User: The target is an ester cyclase from Streptomyces: MTDLDAVRRDRGTAEDTVRRFFTTLTAPGEPPPLNDLLDEDAHSHDPMNPQDTIGLDNIRAEHRMWHAAFDAAFAVEDLLAQGDRACARWTWRATHTGEFLGIAPTGRRVAMTGTTFFRLGADGKITELWWQHDQLGLMEQLGALDELEQ

The starting design is a 92-residue minibinder: MQDRKELFVALYLSLYLAKRMPKGGSFVDEITLDNPNGTTFEAHVRREDDGSVSVDVYDADGNFLASTSVPDSASPDEDLALIFALAREVLR

Folding the sequences together gives this model.
């Protein structure tokens, strides 16, 4: 068994964990098995939300809302990882197929870009992540704001 | 126009969160608009014991601007309409 195999057996690398995170978020079907990737008390920061999302169950619920509303995929464009930190630059492309924040499905194709910075714990699980993406731009692409302003 | 859209989205997301917290819960959402003045508001959000959500909005100096109460029975369309009206009143 090589040193690399031992590390993968004990815990994944930061790069491997982050790539699996985005693969899990892209996967169709059942709720993603994020419990192997995120610490139970992980903190998710998104400046468009009034409060941080704390804990694996709440992060899964947030992802489930997105997954129920959009047929979507992440594409990781760049990924840098060193030690217990990683940063991914990504593109998210979707079709609006279900209810999103009370907005009925529009069938529109939408896209946004963003970055996510990660911190991992000693066991290799994500303990903290910081999102940057344009939710206002997404709402505008869905056409929801134009109707409400009239 | 852009200010109204930004404020609406921030307030609507706060309502969305408030409906998911336990009754009696509350928080303050500090909202800063992306405009030359950096206009800032505080939204004081509370889920009442009957499940309704109160949203009271203040300016940076602490002056009350506007409020709304969203019934627990409100439909998604009613939620959107009430928060849109609130955002309009705040920015009059």
């Amino acid at each position: 068994m090589t040193d690399l195999d031992a590390v993968r057996r004990d815990r994944g690398t930061a790069e491997d964990t982050v790539r699996r995170f985005f693969t899990t978020l892209t996967a169709p079907g059942e709720p993603p098995p994020l419990n192997d990737l995120l610490d139970e008390d992980a903190h998710s920061h998104d400046p468009m939300n009034p409060q941080d999302t704390i804990g694996l169950d709440n992060i899964r619920a947030e992802h489930r809302m997105w997954h129920a509303a959009f047929d979507a995929a992440f594409a990781v464009e760049d990924l840098l990882a060193q030690g217990d930190r990683a940063c991914a630059r990504w593109t998210w492309r979707a079709t609006h197929t279900g209810e999103f924040l009370g907005i009925a499905p529009t069938g529109r194709r939408v896209a946004m870009t963003g970055t996510t910075f990660f911190r991992l714990g000693a066991d290799g699980k994500i303990t903290e992540l910081w999102w940057q993406h344009d939710q206002l731009g997404l709402m505008e692409q869905l056409g929801a704001l134009d109707e409400l302003e009239q | 126009m852009q200010d109204r859209k930004e404020l609406f989205v921030a307030l609507y997301l706060s309502l969305y969160l408030a409906k998911r917290m336990p009754k009696g819960g509350s928080f303050v959402d500090e909202i800063t608009l992306d405009n030359p003045n950096g206009t800032t508001f505080e939204a004081h959000v509370r889920r009442e014991d009957d499940g309704s959500v109160s949203v009271d909005v203040y300016d940076a100096d602490g002056n009350f601007l506007a409020s709304t109460s969203v019934p627990d029975s409100a439909s998604p369309d009613e939620d959107l309409a009430l928060i849109f009206a609130l955002a309009r009143e705040v920015l009059r």

What is the site like?

Reply: Target helices supply M65, Q135, L136, M139 and E140, while loops supply M48, P50, Q51, L101 to I103, and A144 to Q150. The site is largely hydrophobic, with several acidic residues. All structures and outcomes here are model predictions, untested by experiment. Each design is compared with the template, the best design so far.

User: What does D29F do in the binder's first strand?

Reply: It ranks worse, so the start remains the template. An aromatic ring replaces a charge, but neither version is placed reliably on the target, so contacts cannot explain the result.

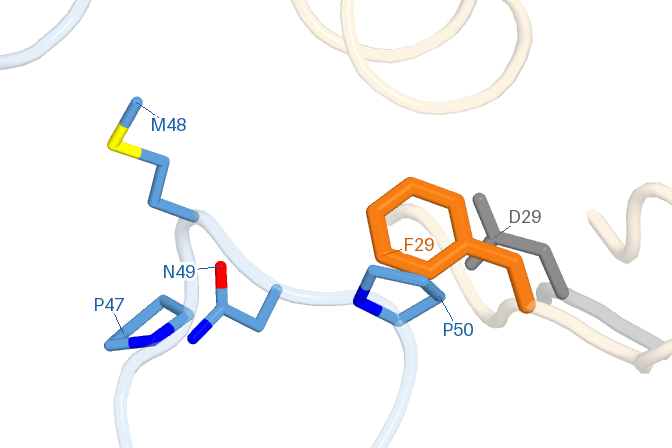
D29F near target P47 to P50, with the old side chain gray, the new one orange and target residues blue. Only one of the repeated predictions is pictured each time, with dashes for its possible hydrogen bonds; the text counts only contacts that most of the models share.

User: And L13F, in helix 1?

Reply: Predicted binding is improved, and this becomes the template. The binder now takes a defined position, with F13 against target M48, L101, Q135 and M139. The ring plausibly suits this mostly nonpolar patch, though there are no dependable leucine contacts to compare.

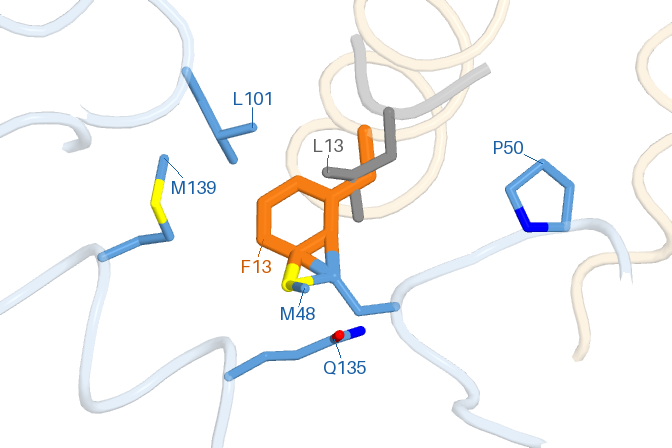
L13F with target M48, P50, L101, Q135 and M139.

User: What about Y16R, a turn further along?

Reply: It ranks far worse. Y16 lies against target L101 and G102, and with arginine the binder's placement becomes uncertain. A flexible, charged side chain probably covers this loop less well than a flat ring.

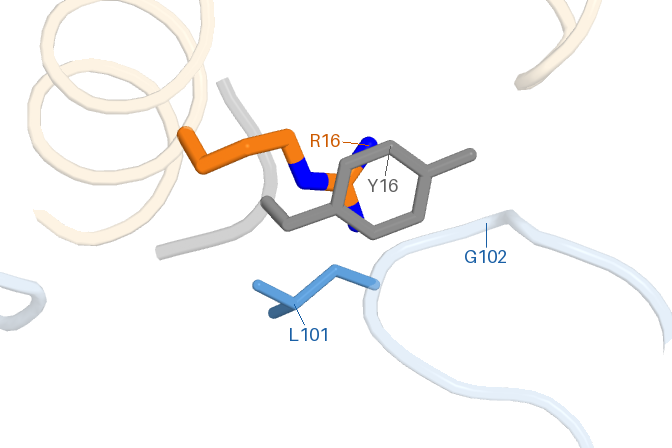
Y16R beside target L101 and G102.

User: How does M1Y+F27L+R88I fare?

Reply: It is far inferior by the score. In the template, F27 in strand 1 rests on target P50 and Q51, while M1 grazes target L148 and E149, and R88 in helix 2 grazes L148. The mutant has no dependable placement. Losing ring packing against proline may matter, but the mutations cannot be judged separately.

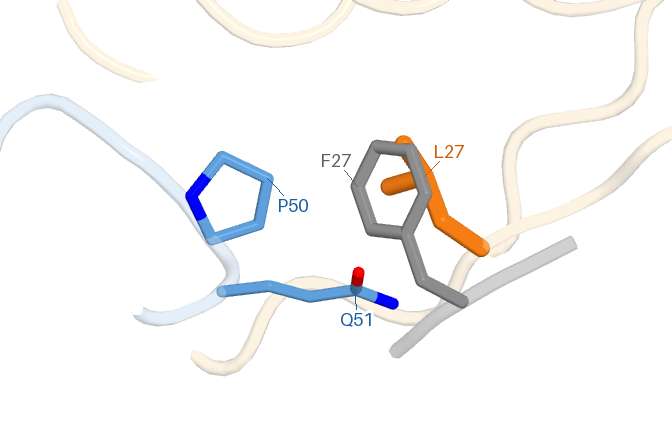
F27L beside target P50 and Q51.

User: What happens with F13W+F84M?

Reply: Predicted binding is reduced. The template's F13 occupies the patch around target M48, and its F84, in helix 2, meets target E147 and L148. With a larger ring at 13 and a flexible chain at 84, no clear arrangement emerges. Either change could be responsible.

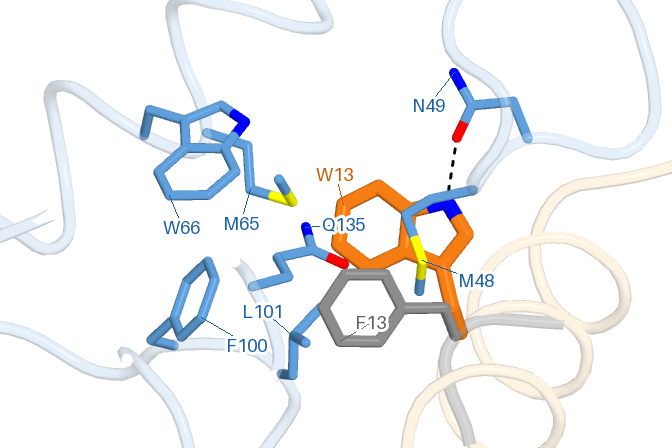
F13W among target residues including M48, W66, F100 and L101.

User: And V9M, in helix 1?

Reply: This design ranks far worse. V9 nestles among target Q135, L136, M139 and L145, whereas methionine leaves the complex poorly defined. Both are hydrophobic, which suggests that the longer chain lacks room.

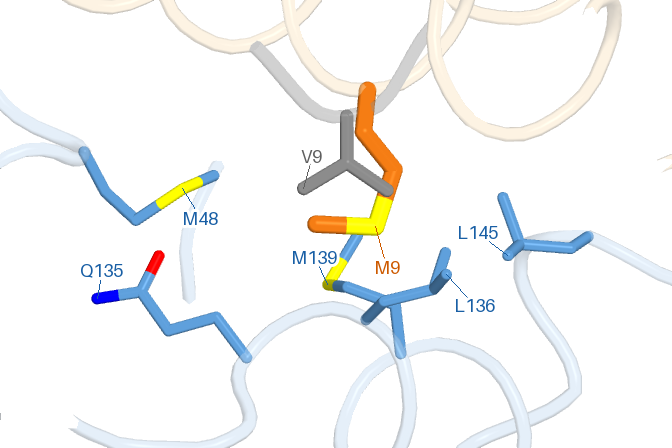
V9M with target M48, Q135, L136, M139 and L145.

User: What does F84K do?

Reply: It ranks better and is carried forward. Where phenylalanine lies against target E147 and L148, lysine hydrogen-bonds to the backbone of A144 and D146 and packs against L145 and L148. Its amino group likely satisfies the loop's carbonyls while its carbon chain preserves nonpolar contact. Binder M1 also gains a backbone hydrogen bond to target E149, and binder R4 and R88 settle against L148, although V9 loses target L145.

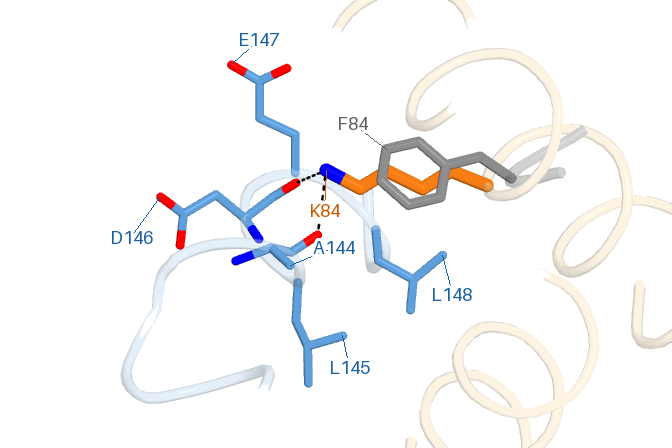
F84K alongside target A144 to L148.

User: What about M1S, at the binder's N-terminus?

Reply: It is superior by the score and joins the template. Both residues hydrogen-bond to target E149 through their own backbone, so the contacts do not explain the gain.

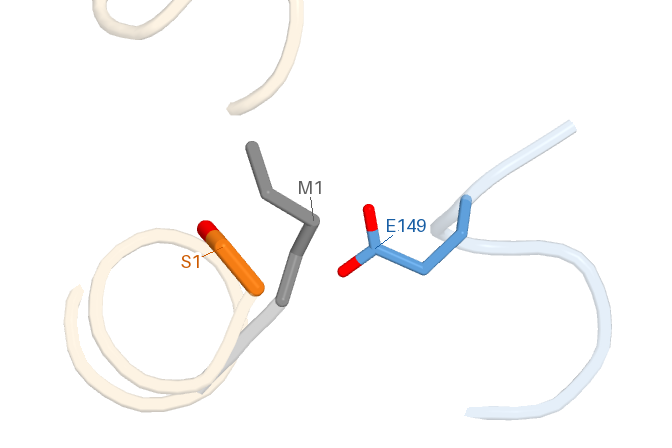
M1S beside target E149.

User: How does V9I compare?

Reply: Predicted binding is greatly reduced. Valine touches target M139 in this template, and isoleucine also reaches M48 and L145, while binder Y16 loses its packing against target G102. As with methionine, extra bulk may be the problem, here perhaps nudging the helix out of place.

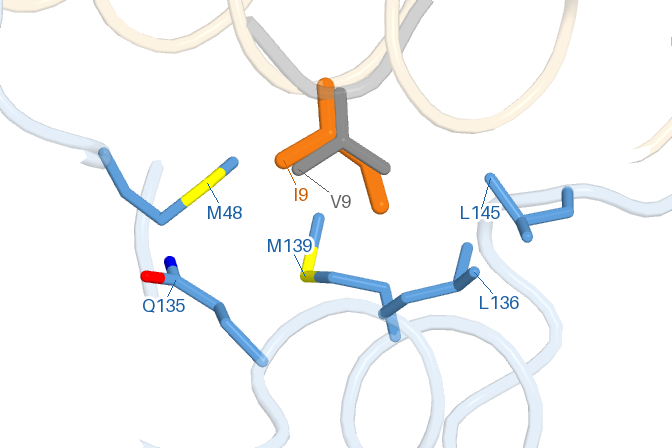
V9I with target M48, Q135, L136, M139 and L145.

User: And L80F, in helix 2?

Reply: It ranks far worse. Leucine meets target A144, and the ring extends to E147 and L148. Binder K5 gains a salt bridge to target E149, and V9 and F27 gain packing, but binder S1 and R4 lose their bonds to E149, and R4 leaves L148. The ring may rearrange this target loop at a net cost.

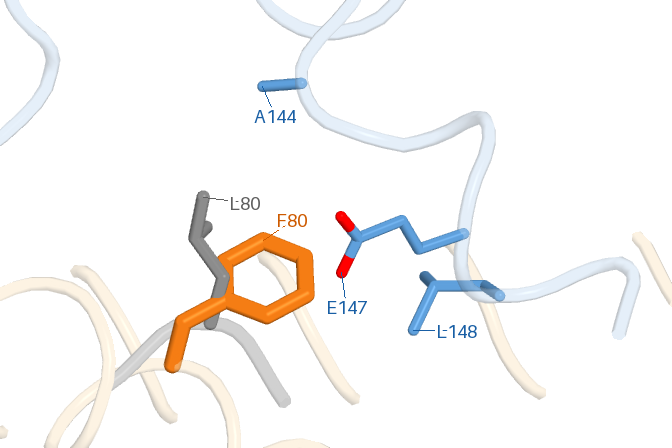
L80F beside target A144, E147 and L148.

User: What comes of R4H+F8Y, both in helix 1?

Reply: The pair is far inferior by the score. In the template, R4 forms a salt bridge with target E149 and touches L148, while F8 sits against target A144, L145 and L148. The mutant cannot be placed with confidence. Burying a hydroxyl at 8 could be costly, but histidine at 4 may also contribute.

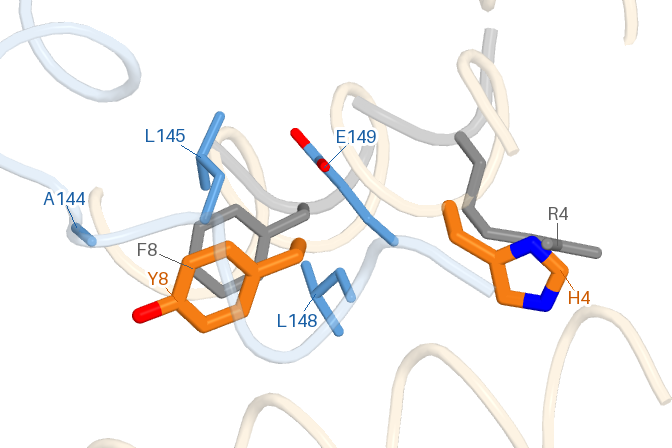
R4H+F8Y with target A144, L145, L148 and E149.

User: And R4L+L17A, in the same helix?

Reply: Predicted binding is improved, and both mutations are kept. L4 gives up the salt bridge but packs against target L148 and E149, and A17 retains leucine's contact with target P50. Binder F27 gains target Q51, while K84 loses target L145. The salt bridge appears dispensable, though neither mutation can be credited alone.

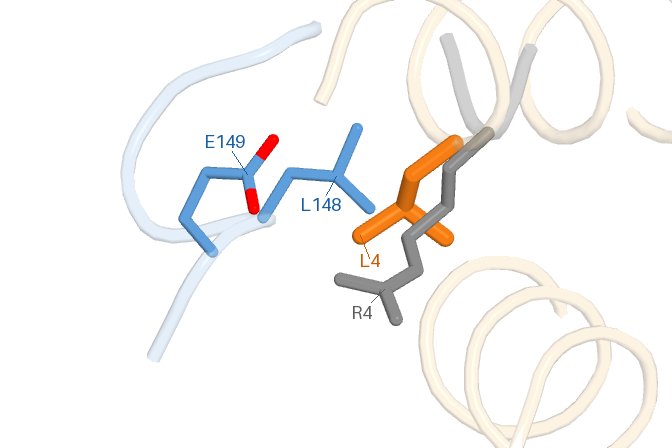
R4L beside target L148 and E149.

User: What does R88I do by itself?

Reply: It ranks worse. In this template, R88 hydrogen-bonds to the backbone of target E147, L148 and Q150, whereas isoleucine makes no lasting contact. Among other shifts, binder S1 loses its bond to target E149, and K84 trades target A144 for E147. Arginine's reach and hydrogen-bond donors probably help hold this loop.

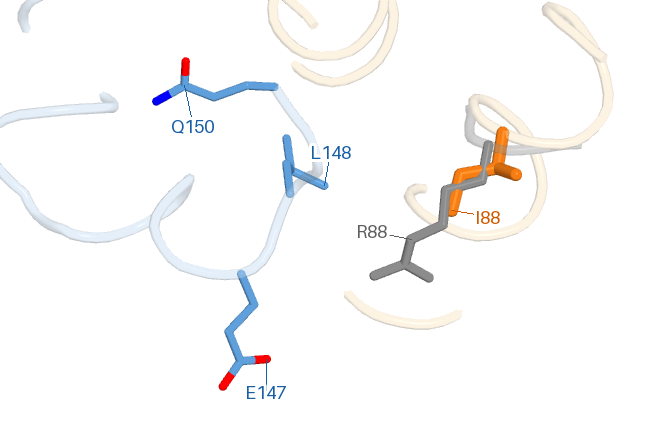
R88I near target E147, L148 and Q150.

User: How about F13I+L80Y?

Reply: Predicted binding is essentially unchanged, so the template stays. I13 keeps target M48 and Q135 but loses L101 and M139. L80 only brushes target A144, while Y80 hydrogen-bonds to its backbone and packs against A144, E147 and L148. Binder R20 gains target M65, and K84 and R88 lose some of their original hydrogen bonds. Gains and losses may cancel, or both mutations may be nearly neutral.

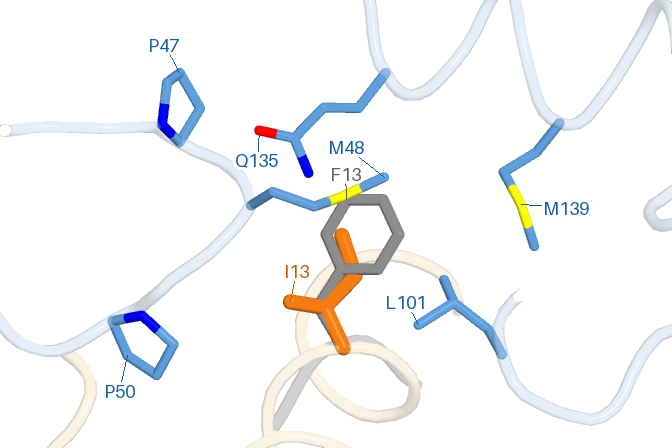
F13I with target P47, M48, P50, L101, Q135 and M139.

User: And F13V alone?

Reply: It ranks about the same, and F13 is retained. Of the ring's partners, valine keeps only target M48, while binder V9 picks up target Q135. A ring therefore seems unnecessary in this template, and size alone does not explain phenylalanine's earlier advantage over leucine.

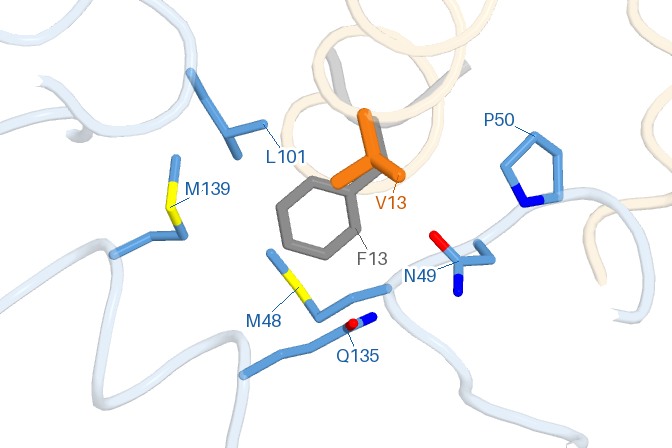
F13V with target M48, N49, P50, L101, Q135 and M139.

User: What does Q2M+D72E+P76G do?

Reply: It ranks better and becomes the template. Binder position 2, in helix 1, only skims target L136 before and after, and loop position 72 has no persistent target contact either way. In helix 2, P76 rests on target G102, which glycine hardly reaches. Binder L80 and K84 gain packing against target A144 and L145, respectively. Helix 2 may settle differently, but the contacts single out no cause.

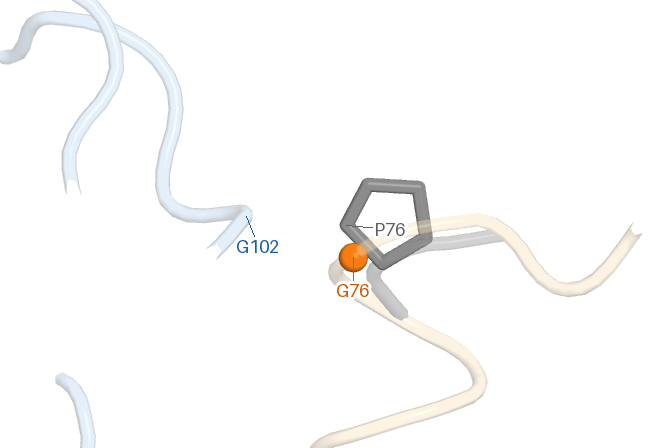
P76G beside target G102.

User: Which design is best overall?

Reply: That template, which ranks far better than the start, carries M1S+Q2M+R4L+L13F+L17A+D72E+P76G+F84K: SMDLKELFVALYFSLYAAKRMPKGGSFVDEITLDNPNGTTFEAHVRREDDGSVSVDVYDADGNFLASTSVPESASGDEDLALIKALAREVLR

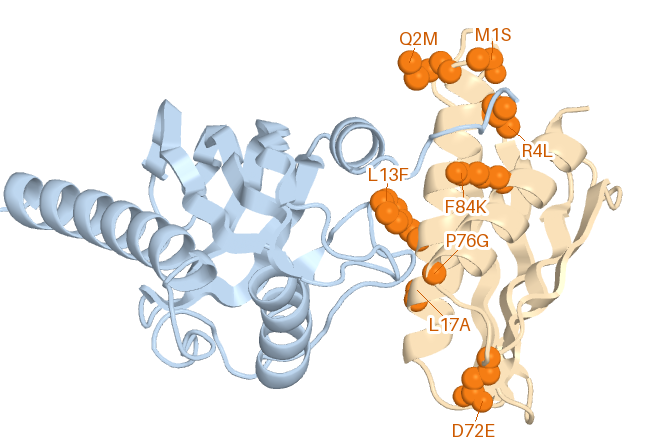
The final complex, with the target pale blue, the binder pale orange and side chains that differ from the start as orange spheres.

User: What does this target want from a binder?

Reply: The predictions favor a closely fitted nonpolar face on helix 1. Binder L4 and F8 cover target L148, V9 meets M139, Y12 and Y16 pack against and hydrogen-bond to the L101 to G102 loop, and K5 pairs with target E140. Position 9 favors compact valine and 16 favors tyrosine over arginine, while 13 accepts phenylalanine or valine. Binder A17, F27 and D29 cover target P50. On helix 2, the predictions favor long hydrogen-bond donors, K84 and R88, facing the target backbone from A144 to L148.

They disfavor methionine or isoleucine at binder position 9, phenylalanine at 29 or 80, and isoleucine at 88. F8Y, F13W and F27L are suspect only as parts of combinations. Added bulk deserves caution, because a side chain can touch more of this target while predicted binding falls.